Mutating an antibody Fv against a head-tail adaptor protein

The target was the head-tail adaptor protein from Alphaproteobacteria: MNAFAAGINAIFADPNMARAALHRAGGAGDGAPVRVIFRAPDRIANWNEGRFVTDTIFIDVRVSDVAVLSTGDTFEIDGDLFEVRSDPVRDRERLCWAAEVREL

The starting Fv, numbered sequentially along each chain, was: VH: EVKLQESGGGLVQPGGSMKLSCVASGFTFSDSRMSWVRQSPEKGLEWVAEIRNKKKNYATHYAESVKGKFIISRDDSKSRLYLQMNSLRAEDTGIYYCVLYILSYLLPHYWGQGTSVTVSS VL: DIQLTQSPAFMAASPGEKVTITCSVSSSVSKVGLHWYQQKSETSPKPWIYGASNLVSGVPVRFSGSGSGTSYSLTISSMEAEDAATYYCQQHDRYSWTFGGGTKLEIK

The predicted pose of the binder on its target:
């Protein structure tokens, strides 16, 4: 395991950096437990005028935890559900998927 | 197993107030996401309000048609859900259901039998 | 506001007929939050199909659901007398729950 891969695994193990989630392929089934990095935009900066802001949320998950990540997959995090809305991008250096999600 | 029982409905005059109650058992009520849904012959099924659990700071959300006049609340120690209804009008007439939500599928899966509310002179 | 329009509002079918009920949604929604309910007289609605196509436990396999985006359907491959009921579609989008107007299905 190279130093880059060891660093990624440490980030996903860190309870301050990563969160527990359930991944469901196609949004179906009981879900598989994974750890994710949950990235939400700064809502205060996007809340100018307040009434027109839409949330843009990104989730990172290791390829070792989810070999194929597709649109229509869901993540359940602390009782909220998020759907992958566009083609995930694979970060090959970090061996991670990065996905834009929509809260349902 | 899961049981939801509504009460508190009845006849009320326009402009009046009424408080509905739902007693729950067979699940951990304090972890639940709960809603009220109403049904009338004229408008069919309508979502009314939801309340989140303590982890979500008991956040509430309302249908536009009831904002400012209905208040959803819960008492986790008694496993009860409430709906305070104020400034009632004829269009608020219907059967009011207490609903337990299954988070995994965004599914209002368990419904009570409902309590009837009639707003009439 | 997202609106759901069910068609037809009423229909009757003979035993063994194929039945299709449609739900048109005013803007594209996620099928994950698209559900169907069966309601018989004097009872509360019962979940029937969830996530557009998944049968709730105990629902007969003659029922199926399909669709995506703005168009969804519930199909009964062979009508039985016990299938007479009102069927509702419903969508869930974050803080918005919307139901269709219902389709009353009768047995001939």
């Amino acid at each position: 395991m190279n130093a880059f891969a060891a660093g990624i695994n440490a980030i996903f193990a860190d309870p301050n950096m990563a969160r527990a989630a359930l991944h469901r392929a196609g949004g179906a089934g009981d879900g598989a437990p994974v750890r994710v990095i949950f990235r939400a935009p700064d809502r205060i900066a996007n809340w100018n005028e307040g009434r027109f802001v839409t949330d843009t949320i990104f989730i990172d998950v290791r390829v070792s935890d989810v070999a194929v990540l597709s649109t229509g997959d869901t993540f359940e995090i602390d009782g909220d559900l998020f759907e992958v809305r566009s083609d995930p991008v694979r970060d090959r250096e970090r061996l991670c998927w990065a996905a834009e999600v929509r809260e349902l | 197993e899961v049981k939801l029982q509504e009460s508190g409905g009845g006849l009320v005059q326009p402009g009046g107030s009424m408080k509905l109650s739902c007693v729950a058992s067979g699940f951990t009520f304090s972890d639940s996401r709960m809603s009220w849904v109403r049904q009338s012959p004229e408008k069919g099924l309508e979502w009314v309000a939801e309340i989140r659990n303590k982890k979500k700071n008991y956040a509430t959300h309302y249908a536009e048609s009831v904002k400012g006049k209905f208040i959803i609340s819960r008492d986790d120690s008694k496993s009860r859900l409430y709906l305070q209804m104020n400034s009632l009008r004829a269009e608020d007439t219907g059967i009011y259901y207490c609903v337990l939500y299954i988070l995994s599928y965004l599914l209002p899966h368990y419904w009570g039998q409902g309590t009837s509310v009639t707003v009439s002179s | 506001d997202i609106q759901l329009t069910q068609s037809p509002a009423f229909m009757a079918a003979s035993p063994g007929e194929k039945v299709t009920i449609t739900c048109s949604v005013s803007s594209s929604v996620s099928k994950v939050g698209l559900h169907w309910y069966q309601q018989k007289s004097e009872t509360s609605p019962k979940p029937w199909i969830y996530g557009a196509s998944n049968l709730v436990s105990g629902v007969p396999v003659r029922f199926s659901g399909s669709g995506s985006g703005t168009s969804y359907s519930l199909t009964i491959s062979s009508m039985e007398a016990e299938d007479a009921a009102t069927y509702y579609c419903q969508q869930h989008d974050r803080y918005s729950w919307t139901f269709g107007g219902g389709t009353k299905l009768e047995i001939k």

All structures were modelled, and every effect on binding is a prediction drawn from them rather than a measurement.

Round 1 made heavy-chain L103V/S104K in CDR-H3, where Leu103 lay against target Gly79 and Ser104 grazed target Arg24 and Glu76. Computed binding went up, and the variant became the parent sequence. Val103 nestled against target Glu76, Gly79 and Asp80, while Lys104 lay along Arg24 and formed a salt bridge with Asp30. Better fit and the added charge pair may both have helped.

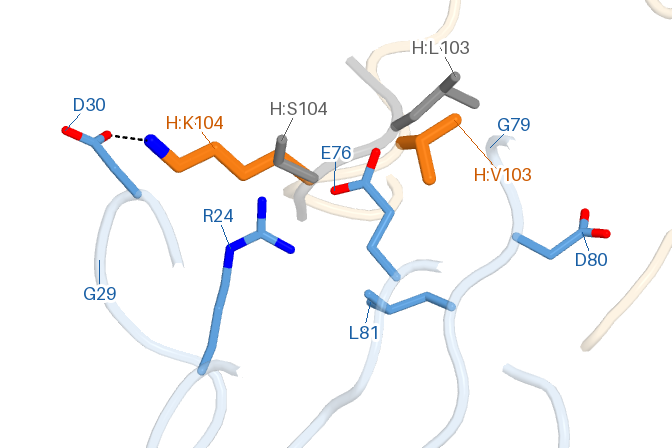
Heavy-chain L103V/S104K, old side chains gray and new ones orange, with target Arg24, Asp30, Glu76 and Gly79 in blue. In every panel, a dashed line is a polar contact in that particular model; the description keeps to bonds found in a majority of the models.

Round 2 tried light-chain S30Y/R94N. Ser30 hydrogen-bonded to target Glu83, and Arg94 brushed target Glu103 and Leu104. Predicted affinity was far lower. No reliable binding pose emerged, leaving the cause unclear.

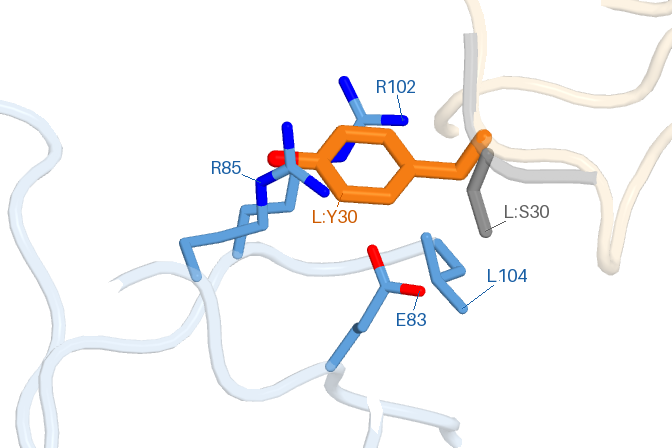
Light-chain S30Y overlaid on the parent pose, near target Glu83 and Arg85.

Round 3 combined heavy-chain K56W with light-chain D93M. Lys56 bonded to the target's Asp78 backbone and Asp80 side chain, whereas Asp93 only skimmed target residues 102 to 104. The pair was predicted to be strongly deleterious. The model could not place it confidently, though tryptophan plausibly suited this acidic patch poorly.

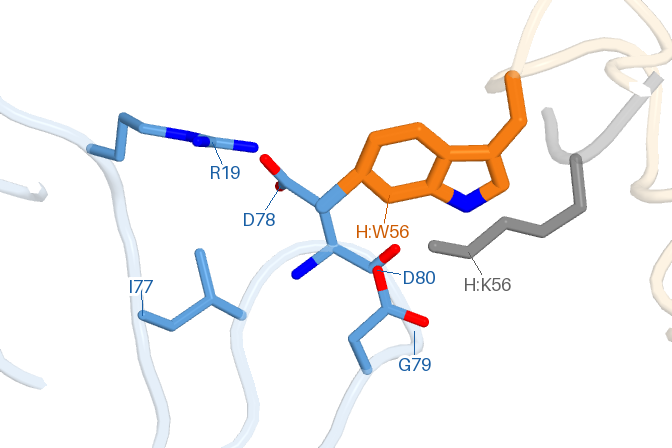
Heavy-chain K56W beside target Asp78, Gly79 and Asp80.

Round 4 joined heavy-chain K55R/Y105N/P108I to light-chain V32I. Only Val32 had a steady contact, with target Leu104. The variant came out ahead in the prediction and was carried forward. Arg55 formed a salt bridge with target Asp78, and the longer Ile32 reached Thr74 and Glu83 as well as Leu104. Asn105 just grazed target Leu81 and Ile108 stayed free, so Arg55 and Ile32 seemed the likelier contributors.

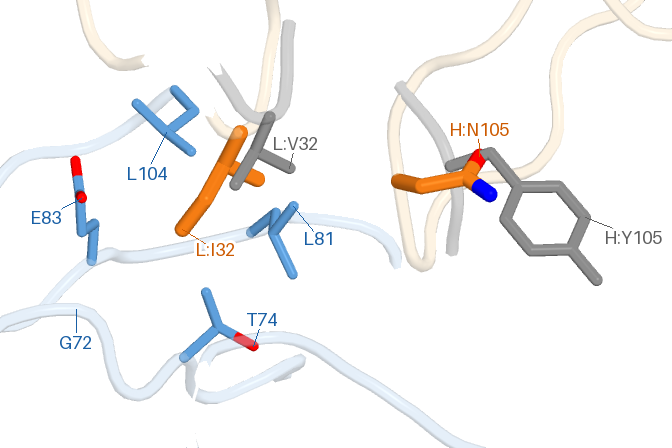
Light-chain V32I and heavy-chain Y105N with target Thr74, Leu81, Glu83 and Leu104.

In round 5, light-chain I32Y/R94Y replaced that isoleucine and an arginine paired with target Glu103. Computed binding went down sharply. Tyr94 rested on target Glu103 and Leu104 without a salt bridge, and Tyr32 kept only a glancing contact with Glu83, suggesting that its ring fitted poorly.

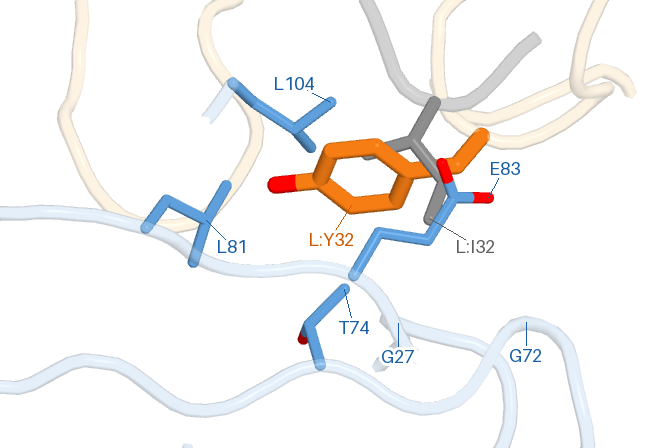
Light-chain I32Y near target Thr74, Glu83 and Leu104.

Round 6 made heavy-chain K104R/L106E and light-chain S28N/R94P. On the target, Lys104 engaged Arg24 and Asp30, Leu106 covered Leu81 and Leu104, Ser28 brushed Arg102, and Arg94 paired with Glu103. The set was predicted to diminish binding greatly. The pose shifted, and of the new residues only Pro94 held a contact, with target Arg102. Putting a carboxylate against two leucines was one probable cost.

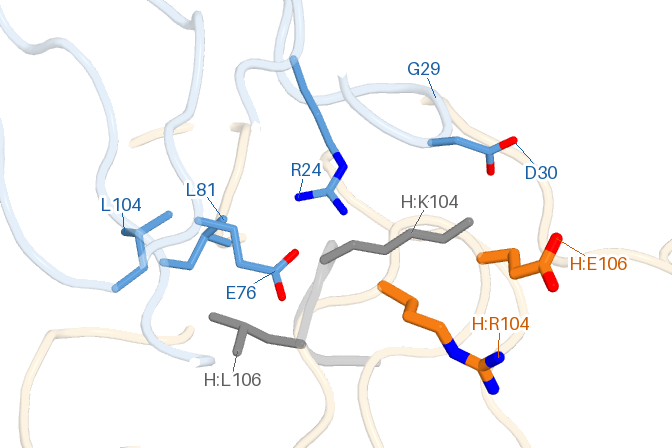
Heavy-chain K104R/L106E with target Arg24, Asp30, Leu81 and Leu104.

Round 7 tested light-chain S96P, at a CDR-L3 position with no steady target contact. It was predicted to boost binding and was kept. Pro96 made no contact either, but the pose moved. Heavy-chain Arg33 and Arg55 gained hydrogen bonds to the backbones of target Leu104 and Asp78, respectively, and Arg55 switched its salt bridge from Asp78 to Asp80. Proline may have stiffened the loop favorably; the new bonds were no full explanation, having also appeared in round 5.

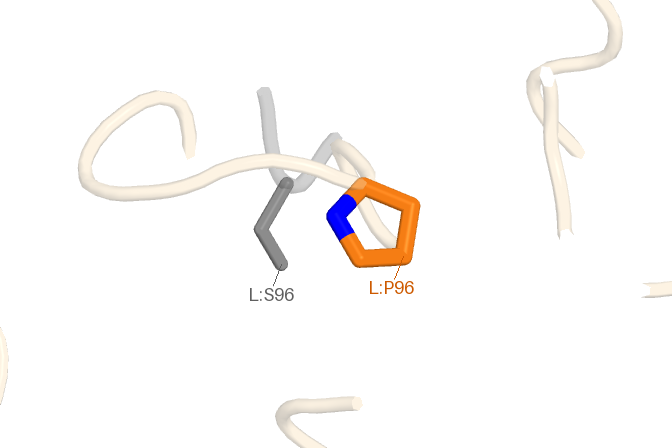
Light-chain S96P, with the old binder overlaid on the new pose and no target residue close enough to draw.

Round 8 introduced heavy-chain K56V/K104Y. Lys56 now bridged target Asp80 and Glu103, and Lys104 still paired with target Asp30. The variant fell far behind in the prediction and yielded no dependable pose. Removing both positive charges from acidic partners was the likely reason.

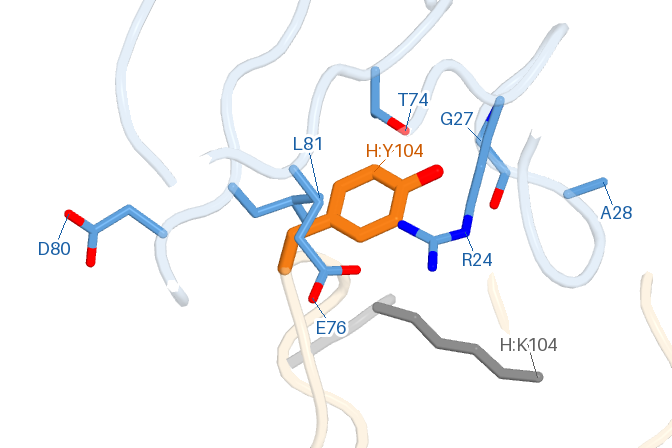
Heavy-chain K104Y overlaid on the parent pose, near target Arg24 and Glu76.

Round 9 paired heavy-chain R33H with light-chain Y50F. Arg33 in CDR-H1 and the framework residue Tyr50 hydrogen-bonded to the backbones of target Leu104 and Gly29, respectively. Predicted affinity was much lower. His33 merely brushed target Gly79 and Asp80, and Phe50 lost contact. Histidine presumably lacked the reach, and phenylalanine the hydroxyl, that these bonds required.

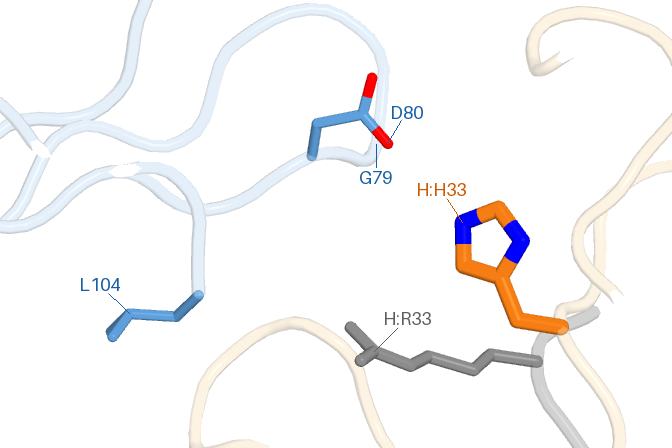
Heavy-chain R33H with target Gly79, Asp80 and Leu104.

Round 10 examined heavy-chain V103P, where valine sat against target Glu76 and Gly79. The mutation was predicted to be roughly neutral and was not adopted. Proline, similarly compact and nonpolar, kept both contacts.

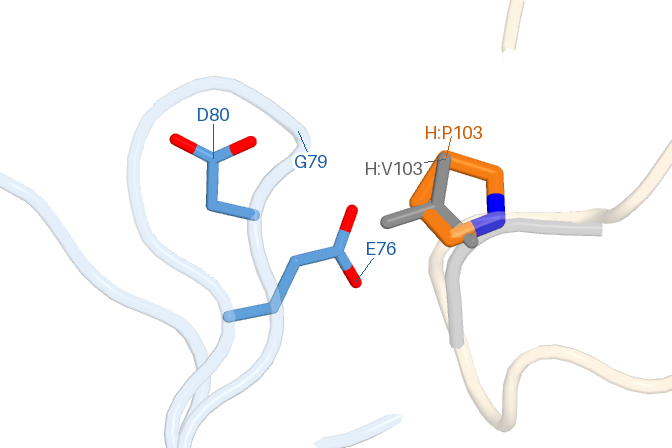
Heavy-chain V103P against target Glu76, Gly79 and Asp80.

In round 11, heavy-chain L106M and light-chain Y50W altered the contacts with the two target leucines and the Gly29 backbone. Computed binding went down. Met106 retained only target Leu81, and Trp50 traded the hydrogen bond for packing on target Gly27 and Ala28. Heavy-chain Lys104 also exchanged its Asp30 salt bridge for a bond to the Gly29 backbone. The new contacts apparently did not repay the losses.

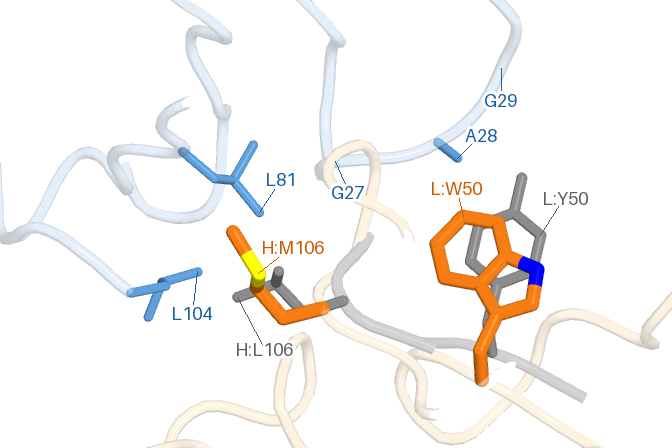
Light-chain Y50W and heavy-chain L106M with target Gly27, Ala28, Leu81 and Leu104.

Round 12 made heavy-chain N105K/L106Y. Asn105 lightly touched target Leu81, while Leu106 spanned both target leucines. These mutations were predicted to be highly deleterious. In a shifted pose, Lys105 had no partner, Tyr106 only grazed target Gly27, and heavy-chain Lys104 and light-chain Tyr50 lost their holds. Tyrosine may have been too bulky for the site.

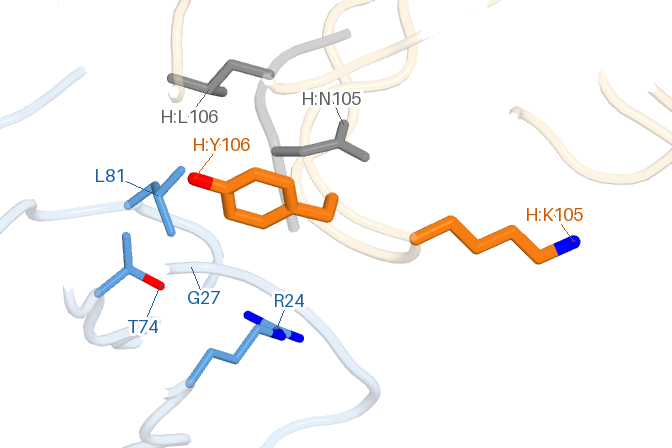
Heavy-chain N105K/L106Y near target Gly27 and Leu81, with the old binder overlaid on the new pose.

Round 13 tested light-chain S30Y alone, replacing the serine bonded to target Glu83. Predicted affinity was lower. Tyr30 lay across target Glu83 and Arg85 and hydrogen-bonded to the latter. Despite this wider contact, serine's short bond to the carboxylate seemed to be worth more.

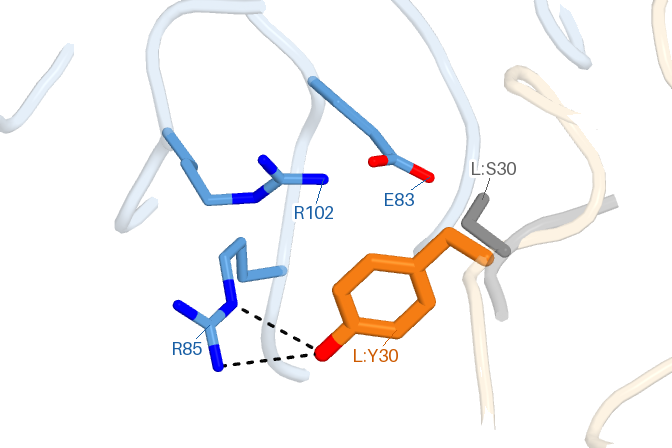
Light-chain S30Y with target Glu83, Arg85 and Arg102.

Round 14 introduced light-chain G33M/W97I at two positions lacking steady target contacts. The pair was predicted to be beneficial and entered the parent sequence. Met33 settled against target Leu104, Ile97 made no contact, and heavy-chain Leu106 let go of target Leu81. Extra hydrophobic cover for Leu104 was a plausible cause, although neither mutation was tested alone.

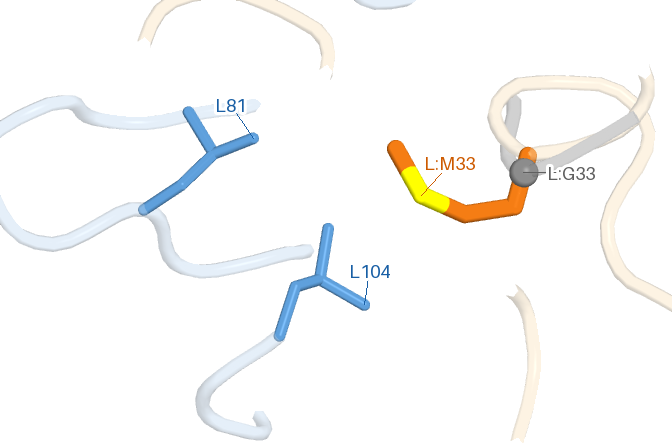
Light-chain G33M beside target Leu81 and Leu104.

Round 15 returned to heavy-chain V103P in the new parent sequence, with valine still on target Glu76 and Gly79. Computed binding was essentially unchanged, and valine stayed. Proline again preserved both contacts, suggesting that either small side chain would serve.

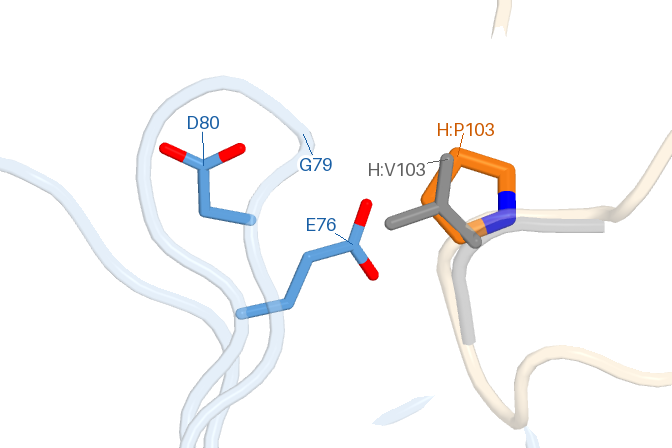
Heavy-chain V103P near target Glu76 and Gly79.

Round 16 tried light-chain Y50M/N54F. Tyr50 bonded to the target's Gly29 backbone, and Asn54 skimmed target Ala28. The variant came out far behind in the prediction. Phe54 rested on Ala28, but Met50 made no contact and heavy-chain Lys104 lost target Asp30. Polar anchoring of this glycine-rich loop again appeared more valuable than packing.

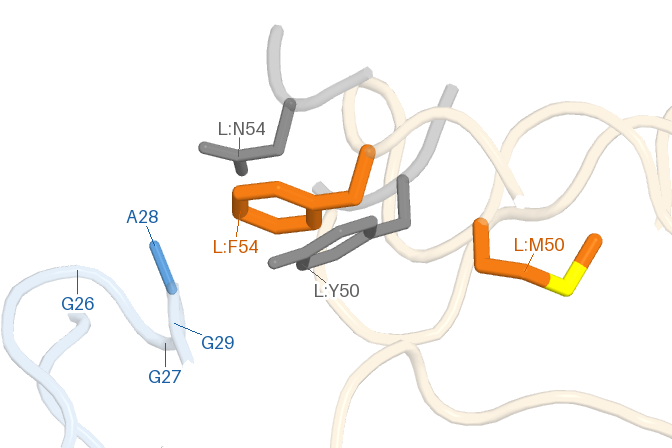
Light-chain Y50M/N54F along target Gly27, Ala28 and Gly29.

Round 17 combined heavy-chain V103I/L106G with light-chain S30I/D93G. On the target, Val103 touched Glu76 and Gly79, Leu106 met Leu104, Ser30 bonded to Glu83, and Asp93 paired with Arg102 while lying near the like-charged Glu83. Computed binding dropped steeply, with no trustworthy pose. Several anchors were removed together, so none could be singled out.

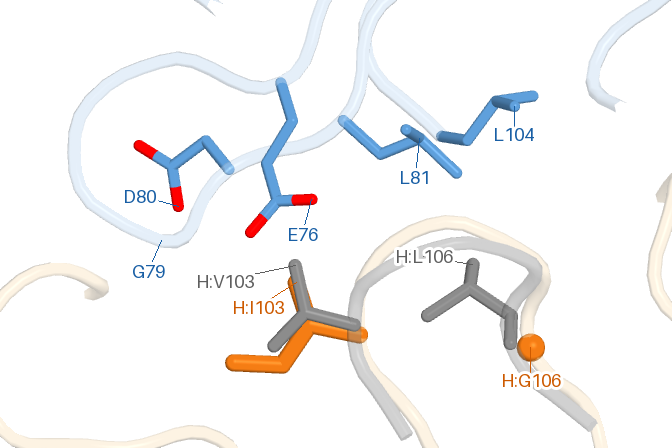
Heavy-chain V103I/L106G overlaid on the parent pose, with target Glu76, Gly79 and Leu104.

Round 18 made heavy-chain K56H/K104Y and light-chain S30H/M33I. The lysines held salt bridges to target Asp80, Glu103 and Asp30, Ser30 bonded to target Glu83, and Met33 covered target Leu104. Predicted affinity was far lower. In an altered pose, His56 offered only hydrogen bonds to Asp80 and Glu103, Tyr104 kept just target Arg24, His30 bonded instead to the target's Gly72 backbone, and Ile33 scarcely reached Leu104. As in round 8, the lost charges probably contributed.

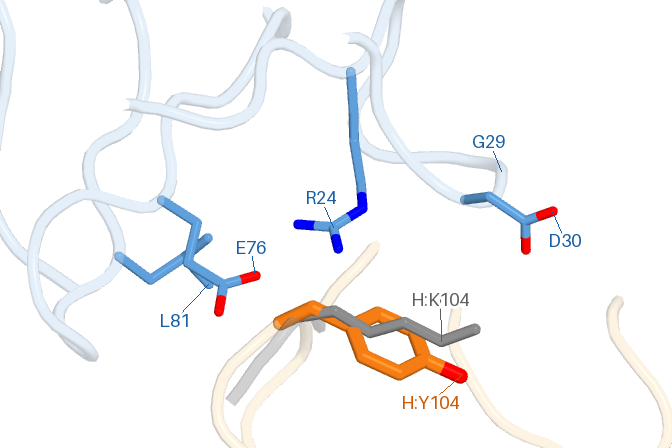
Heavy-chain K104Y with target Arg24, Gly29 and Asp30.

The best design was that of round 14, carrying heavy-chain K55R/L103V/S104K/Y105N/P108I and light-chain V32I/G33M/S96P/W97I. It had a confidently modelled interface and far higher predicted affinity than the starting Fv.

Its sequence was: VH: EVKLQESGGGLVQPGGSMKLSCVASGFTFSDSRMSWVRQSPEKGLEWVAEIRNKRKNYATHYAESVKGKFIISRDDSKSRLYLQMNSLRAEDTGIYYCVLYIVKNLLIHYWGQGTSVTVSS VL: DIQLTQSPAFMAASPGEKVTITCSVSSSVSKIMLHWYQQKSETSPKPWIYGASNLVSGVPVRFSGSGSGTSYSLTISSMEAEDAATYYCQQHDRYPITFGGGTKLEIK

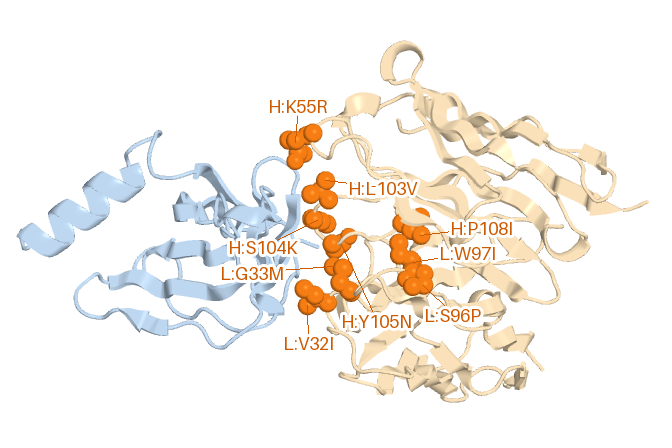
The final complex, target pale blue and binder pale orange, with side chains that differ from the start as orange spheres.

Overall, the predictions favored long, positively charged side chains facing the target's acids: heavy-chain Arg55 and Lys56 at Asp80, Lys56 also at Glu103, and Lys104 at Asp30. They favored aliphatic packing from heavy-chain Leu106 and light-chain Met33 on target Leu104, light-chain Ile32 on Gly72 and Glu83, and valine or proline at heavy-chain 103 on Glu76 and Gly79. Polar anchors completed the interface, with heavy-chain Arg33 and light-chain Tyr50 bonding to the target backbone at Leu104 and Gly29, and light-chain Ser30 and Asp93 engaging target Glu83 and Arg102. Proline was preferred to serine at light-chain 96 despite making no contact.

The predictions disfavored removing the lysine charges or the Tyr50 hydroxyl, placing an acid at heavy-chain 106, and putting tyrosine there or at light-chain 30 or 32. Of these, only light-chain S30Y was tested alone, so the rest remained inferences from combined mutations.